# Side-chain swaps in a nanobody against a Brassica LSM protein

The nanobody covered a mostly β-strand surface of an LSM domain-containing protein from Brassica, where aromatic and aliphatic side chains lay between polar loops and a short helix. All structures and binding effects here were model predictions and should not be taken as experimental findings.

Target sequence: MSTGEKFELGVALKGKRMCVTTNKGSSYQGILEQITDCACHGASLLLRDGTMQYFLAFSDIKEMKEEVELEETLLDVDTEIDQ

Starting nanobody: QVQLQESGGGLVQAGGSLRLSCTVSGRISSDDVLGWFRQAAGKGREFVAAMTWSGRLIYHTDSVKGRFTISKDSAKNTMYLQMNSLKPEDTAVYYCAHSRDSVIAMGPESYDNWGQGTQVTVSS

In silico complex, binder last:
Amino acid sequence: MSTGEKFELGVALKGKRMCVTTNKGSSYQGILEQITDCACHGASLLLRDGTMQYFLAFSDIKEMKEEVELEETLLDVDTEIDQ
Amino acid sequence: QVQLQESGGGLVQAGGSLRLSCTVSGRISSDDVLGWFRQAAGKGREFVAAMTWSGRLIYHTDSVKGRFTISKDSAKNTMYLQMNSLKPEDTAVYYCAHSRDSVIAMGPESYDNWGQGTQVTVSS
């Protein structure tokens, strides 16, 4: 993703959960709390996942997207479903 | 295997300054993260600041921003924490920590290697 695409998505998703995959292949998830741009190290983002926070450079990000919560499905394994 | 050794702690008056050092033995990649945590008596380890070894990312927790500065000297394989305008609330054992990730994580569980710690005591 280009830097401009990352900024546009970051603005749209501030305050929402994101999933970020780095160029090294690691994945991080959390609420997007902040996007910063600084001449010294360029654009970065801050994610919070509960009590954990992660600070990532855009240059290390391969892909970022909204994390769609996979709810529910309550699994459907309760007794009514199995009849 | 990476080993870390802190130094530079001590007793200082409020408003004073100290510089902590963390000397690294072993191989560090430019993408690795080195950071400082602190632990006050009876509390858990709290994130203070971290940087990638390349210097590309630097982050300071809000309570120390503007007073503490993390830096490094690559030739000496040493990371520093310059602590200015010290307050009694900064009293803690300070630890340096290392992770092979390129992402600055602010929880201690994300770091693989730790030093032994150096005591900083700030008196009023």

Numbering ran sequentially along each chain, without an antibody scheme. In the starting model, the binder's CDR3 lay along the strand holding target Q53, Y54 and F55, while CDR2 met target F55 through A57 and the helix residue D60. Every swap was made in the binder, and each variant was built on, and compared with, the running best.

## S102H and I104F

With S102H and I104F in CDR3, predicted binding was far weaker. S102 had grazed target K24 and D60, while I104 had rested against target F55 and shared a backbone hydrogen bond with it. The variant could not be placed reliably. Both new side chains were larger rings, so crowding was a plausible cause.

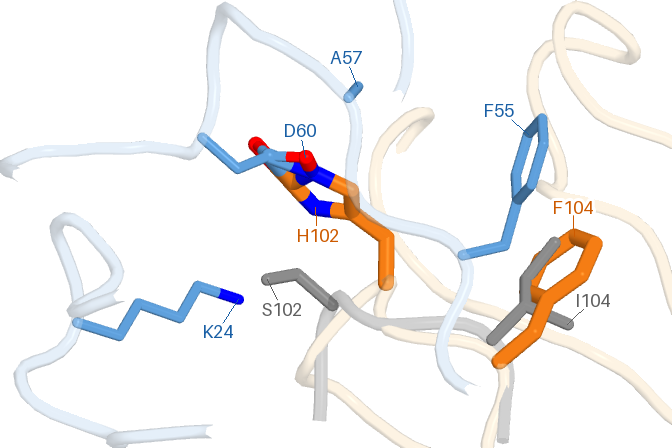
I104F and S102H near target K24, F55, A57 and D60, with old side chains gray, new ones orange and target residues blue. These views use one predicted model apiece and draw its polar contacts as dashes; the description keeps to bonds found in a majority of the models.

## I104Y and E109G

Combining I104Y with E109G sent computed binding sharply down. Before these CDR3 swaps, I104 had lain against target F55 and E109 against target M52; afterward, the binder's position was uncertain. Tyrosine added bulk and a polar hydroxyl, while glycine removed a side chain and could have loosened the loop.

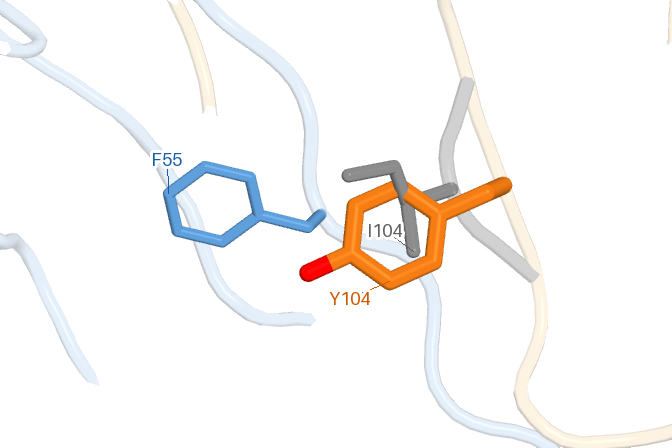
I104Y beside target F55.

## Y59R and V103F

The variant carrying Y59R and V103F ranked far lower. In CDR2, Y59 had leaned on target F55, and in CDR3, V103 had nestled among target Y28, Y54 and L56. No dependable arrangement emerged. Phenylalanine may have overfilled the valine's niche, or arginine may have been a poor substitute for an aromatic ring.

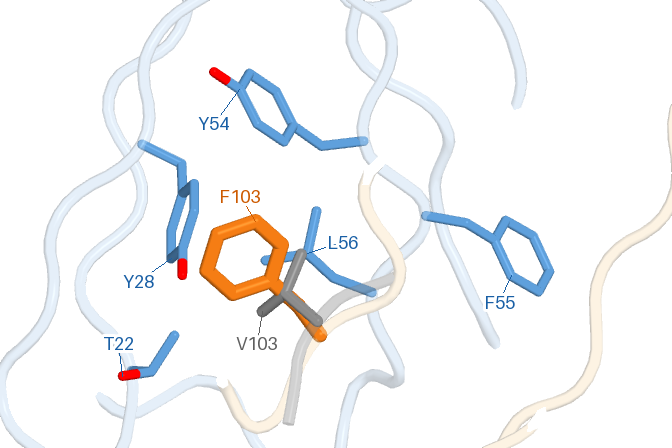
V103F, overlaid on the earlier design's pose, with target T22, Y28, Y54, F55 and L56.

## S99R and R100E

Predicted affinity increased with S99R and R100E, both in CDR3. S99 had made no lasting contact, whereas the longer R99 hydrogen-bonded to target Y28. R100 had formed a backbone hydrogen bond to target K24, but E100 had no consistent partner. Binder S102 also gained a hydrogen bond to target D60.

Shifting the arginine along the loop may have suited this polar rim, although the swaps' contributions could not be separated. Both were carried forward in the new running best.

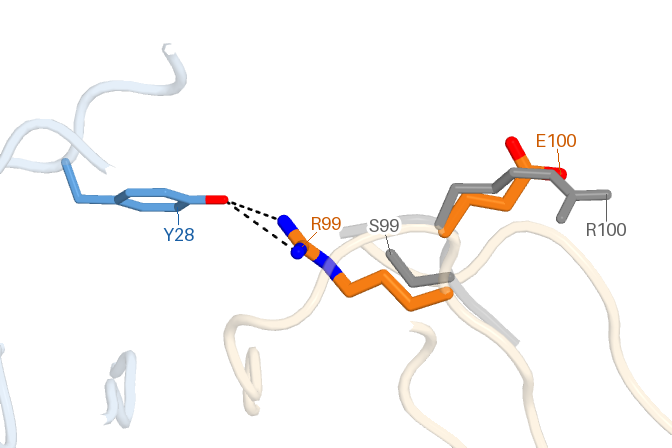
S99R and R100E with target Y28.

## I104V and A105L

After I104V and A105L, the modelled interface deteriorated severely. These CDR3 neighbors had covered target F55 and Y54, respectively, and the variant had no trustworthy placement. Valine offered less hydrophobic surface than isoleucine, while leucine needed much more room than alanine. Either could have disturbed the fit against the strand.

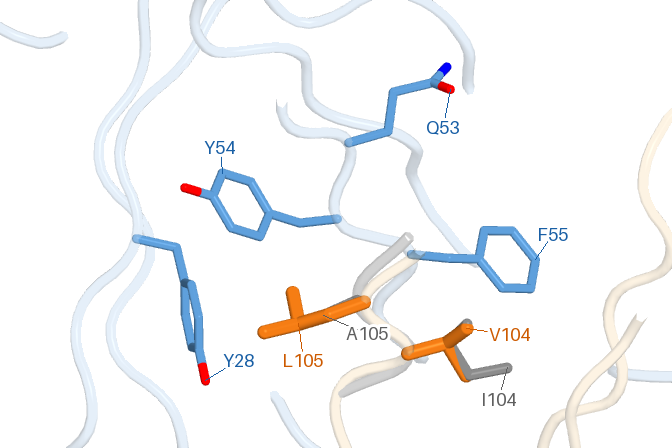
I104V and A105L near target Y28, Q53, Y54 and F55.

## R56N and Y59P

The CDR2 swaps R56N and Y59P made predicted binding much weaker. R56's salt bridge to target D60 gave way to a hydrogen bond from N56 to target S59. P59 still met target F55, and binder M106 now did too, but binder S102 lost its bond to target D60. The missing charge, or proline's smaller surface and constrained backbone, may have been responsible.

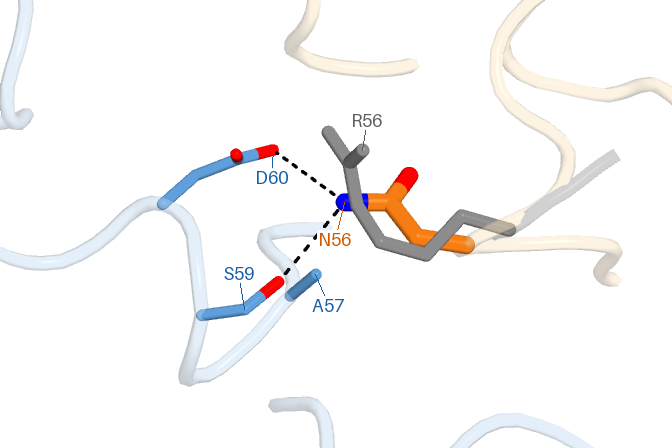
R56N near target A57, S59 and D60.

## I104N and M106T

Computed binding went down steeply with I104N and M106T in CDR3. I104 had engaged target F55, while M106 had lain against target L46 and Q53 and bonded to the latter's backbone. The new complex was too uncertain to interpret. Both replacements were more polar and probably covered this largely hydrophobic patch less well.

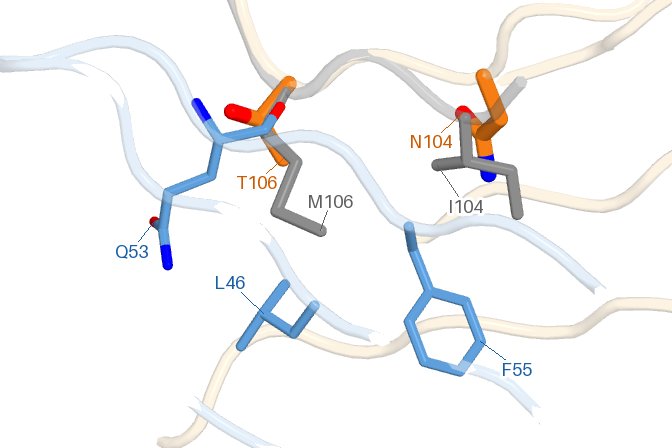
M106T and I104N, overlaid on the earlier design's pose, with target L46, Q53 and F55.

## Y59W and S110N

Y59W in CDR2 and S110N in CDR3 together ranked lower. Tryptophan kept tyrosine's contact with target F55. S110 had only brushed target M52, and N110 brushed target Y54 as well. These similar contacts did not explain the decline.

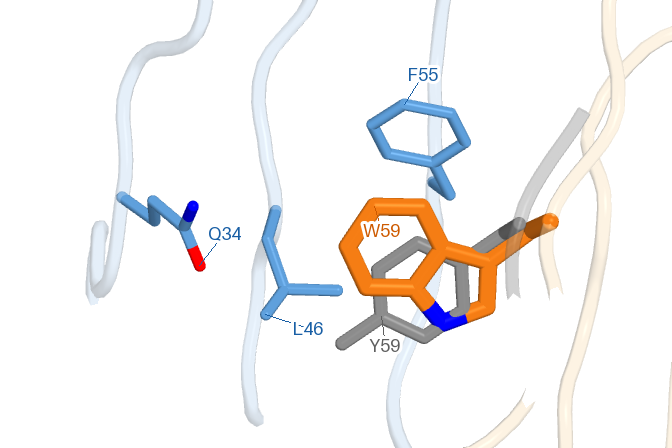
Y59W near target Q34, L46 and F55.

## V103G and I104M

For V103G with I104M, predicted affinity decreased greatly. The original CDR3 pair had covered target Y28, Y54, L56 and F55, but the variant found no convincing position. Both valine and isoleucine are β-branched and favor an extended backbone. Glycine and flexible methionine may have sacrificed that preference along with the close fit.

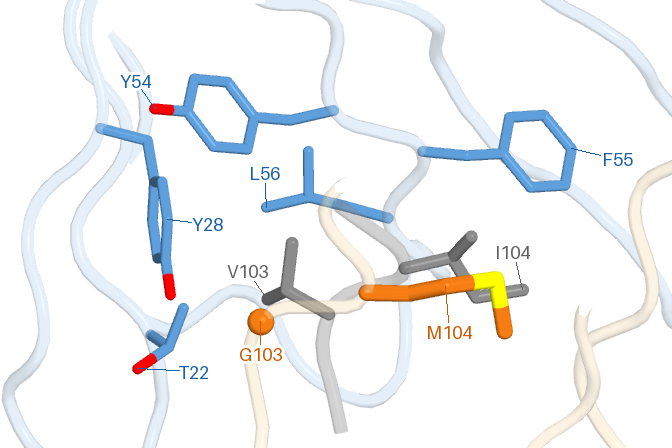
V103G and I104M, overlaid on the earlier design's pose, with target T22, Y28, Y54, F55 and L56.

## A105P and S110N

The modelled interface deteriorated when A105P accompanied S110N in CDR3. P105 still lay against target Y54, and N110 added a glancing touch there to serine's faint contact with target M52. Farther away, binder D31 left target K24, and binder D101 lost its hydrogen bond to target Y28. Proline may have shifted the loop, but S110N had now appeared in both this decline and an earlier one.

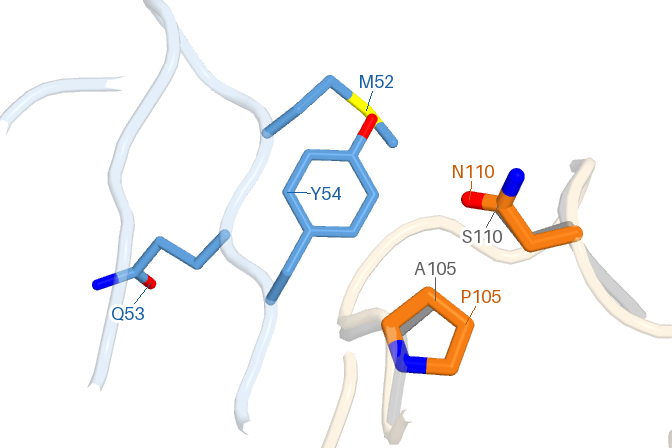
A105P and S110N near target M52, Q53 and Y54.

## R99S and M106F

Reversing an earlier CDR3 swap with R99S while adding M106F left predicted binding far weaker. R99 had bonded to target Y28, and M106 had fitted against target L46 and Q53. No reliable complex resulted. Since the starting design had accommodated S99, a rigid ring replacing adaptable methionine was the likelier problem, though it was not tested alone.

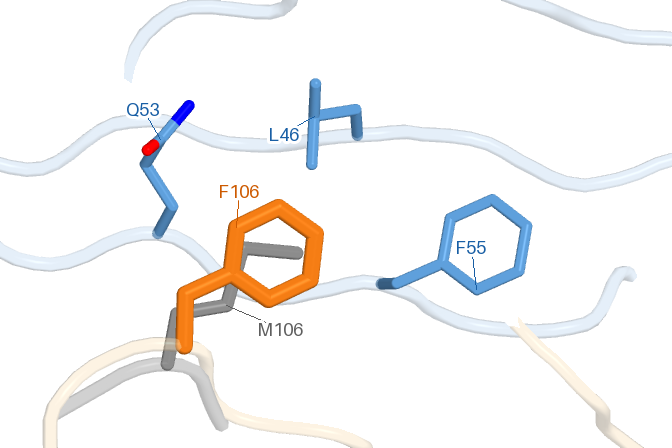
M106F near target L46, Q53 and F55.

## D101N

On its own, D101N lowered computed binding. This CDR3 aspartate had hydrogen-bonded to target Y28, which asparagine only grazed. Binder D31 gained a salt bridge to target K24, evidently without making up the difference. Because the two side chains were nearly the same size, the result suggested that the carboxylate was the better acceptor for the tyrosine hydroxyl.

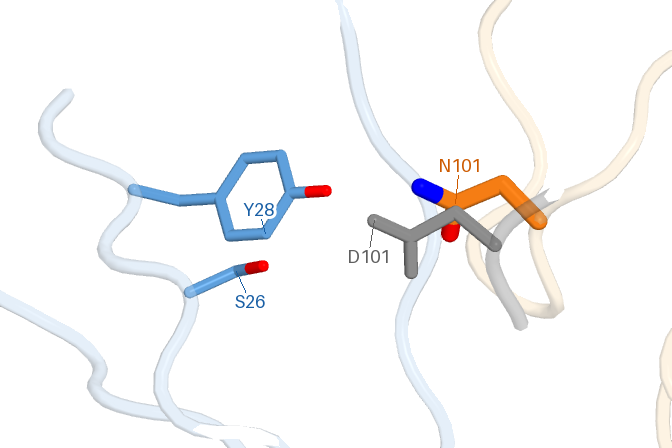
D101N beside target S26 and Y28.

## R56G and R99S

With R56G in CDR2 and R99S in CDR3, predicted affinity was about unchanged. G56 lost the salt bridge to target D60 and merely skimmed target H41, while S99 lost the hydrogen bond to target Y28. Neither arginine therefore seemed indispensable, and the lost bridge became a less persuasive explanation for the R56N and Y59P result. The running best kept both arginines.

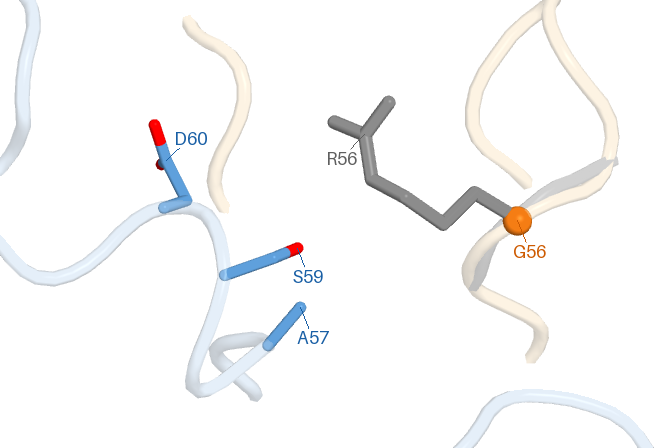
R56G near target A57, S59 and D60.

## R56F and V103L

Pairing R56F in CDR2 with V103L in CDR3 ranked much lower. R56 had bridged to target D60, and V103 had sat among target Y28, Y54 and L56; the variant's contacts could not be established. Phenylalanine brought nonpolar bulk toward an acidic site, while leucine, though still hydrophobic, may have been too long for the valine's niche.

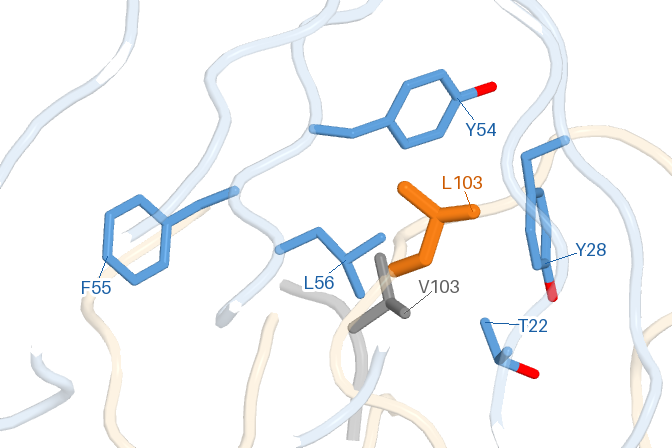
V103L among target T22, Y28, Y54, F55 and L56.

## L57I and V103P

L57I and V103P caused a large decrease in predicted affinity. In CDR2, I57 kept leucine's contacts with target F55 and A57 but lost target L56. In CDR3, P103 kept target Y28 and L56 but lost Y54. Binder S102's bond to target D60 also disappeared. Hydrophobic character was preserved, so altered shape or backbone geometry probably mattered.

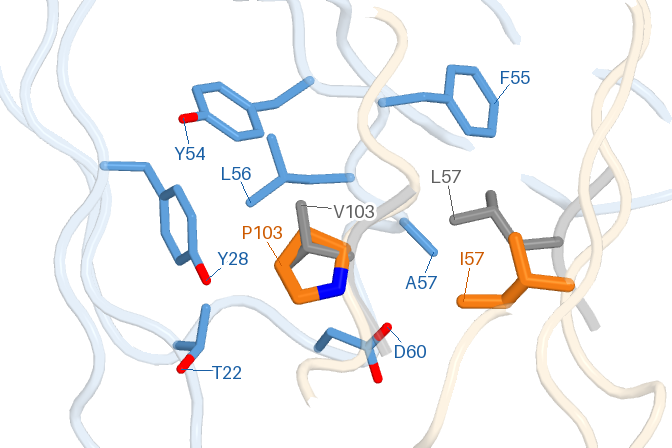
V103P and L57I with target T22, Y28, Y54, F55, L56, A57 and D60.

## L57F

The single CDR2 swap L57F made the modelled interface deteriorate drastically. Leucine had fitted along target F55, L56 and A57, whereas phenylalanine left the binder without a credible placement. The site appeared to need leucine's particular shape, with little room for a broad, flat ring.

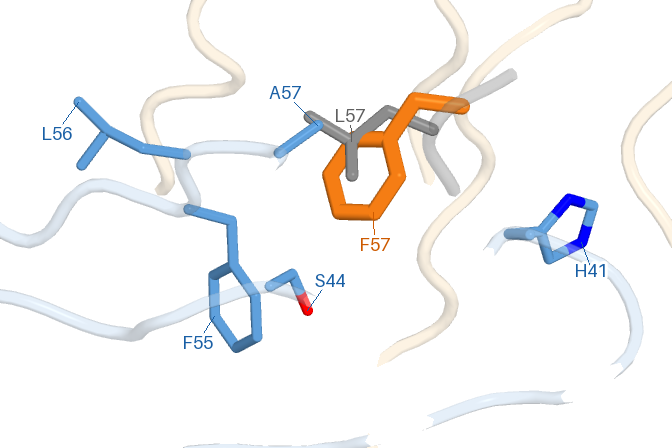
L57F near target H41, S44, F55, L56 and A57.

## I58P and P108A

Computed binding went up with I58P in CDR2 and P108A in CDR3. I58 had only skirted target H41 and F55, while P58 settled against the target's loop residue C40. Position 108 had no stable contact before or after, and binder S102 lost its hydrogen bond to target D60.

Proline may have shaped CDR2 to meet the target loop, or alanine may have relaxed CDR3. Both swaps were carried forward in the new running best.

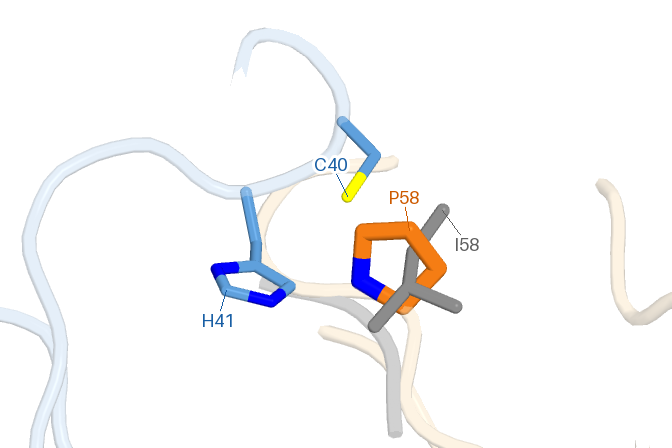
I58P beside target C40 and H41.

## R56Q and D101L

Predicted binding became much weaker with R56Q in CDR2 and D101L in CDR3. In the running best, R56 had bridged to target D60, and D101 had hydrogen-bonded to target S26 and Y28. The variant's placement was unresolved. Leucine's side chain could accept no hydrogen bonds, consistent with the earlier cost of D101N, but glutamine's share remained unknown.

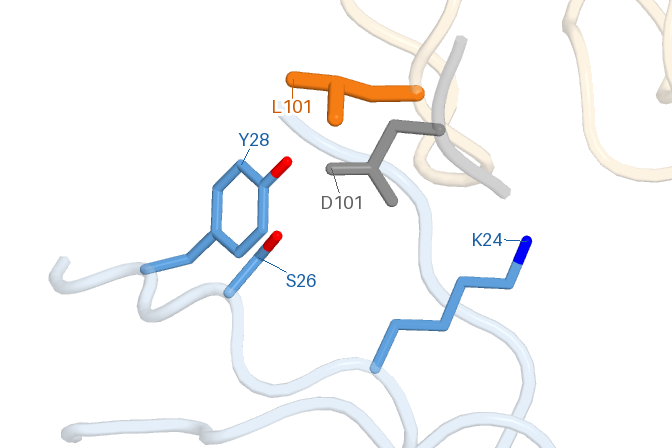
D101L near target K24, S26 and Y28.

## V33I

The modelled interface improved with V33I in CDR1. Neither valine nor isoleucine held a contact with the target. Elsewhere, binder D101 now nestled against target Y28 and binder S102 against target D60, although binder D31 came close to the like charge of target D60. The extra carbon may have helped indirectly by adjusting how the nanobody supported its loops. This swap was kept.

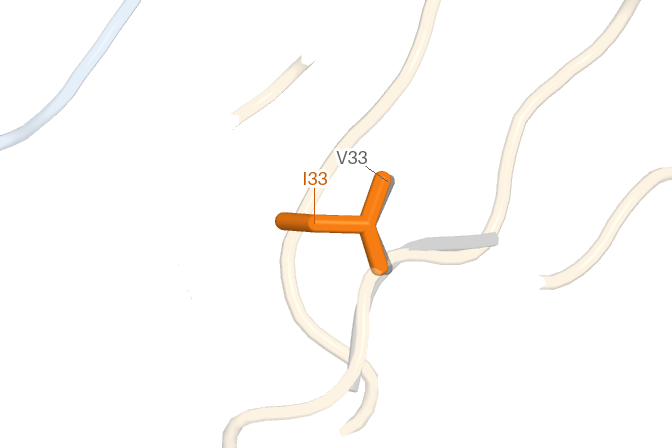
V33I, with no target residue near enough to be drawn.

## The final design

The V33I variant was the best overall. It carried V33I, I58P, S99R, R100E and P108A, ranked far higher than the start, and had a confidently predicted interface.

Final nanobody: QVQLQESGGGLVQAGGSLRLSCTVSGRISSDDILGWFRQAAGKGREFVAAMTWSGRLPYHTDSVKGRFTISKDSAKNTMYLQMNSLKPEDTAVYYCAHREDSVIAMGAESYDNWGQGTQVTVSS

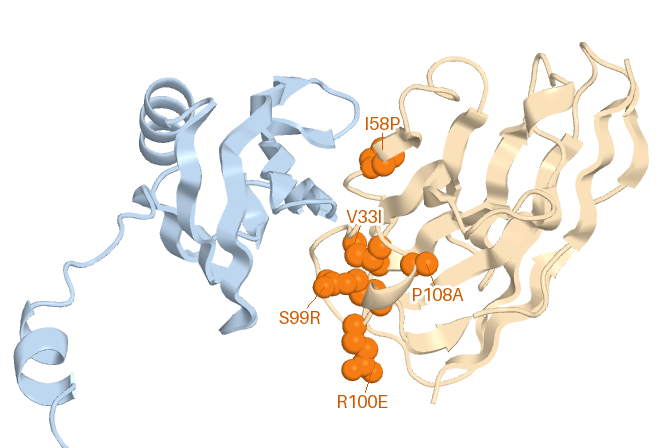
The final complex, with the target pale blue, the binder pale orange and the side chains that differ from the start shown as orange spheres.

## What the predictions favored against this target

The predictions favored a closely fitted hydrophobic stretch in CDR3: compact V103 among target Y28, Y54 and L56, branched I104 against target F55, small A105 on target Y54, and flexible M106 along target Q53. Backbone hydrogen bonds from binder I104 and M106 to target F55 and Q53 held this stretch against the strand. Every variant that altered it ranked lower, though all contained paired swaps. In CDR2, leucine at 57 and tyrosine at 59 completed the cover over target F55.

At the polar rim, the models favored a carboxylate at binder 101, facing target S26 and Y28. The final design also paired binder D32 with target K24, R56 with target D60 and R99 with target Y28, although the arginines could be removed together with little predicted change.

The changes to avoid were a bulky ring at binder 57, loss of the acid at 101 and, less certainly, resizing or adding polarity to residues 103 to 106. Predicted gains came from around this core, in variants that changed its rim or the residues supporting the loops while preserving the central side chains.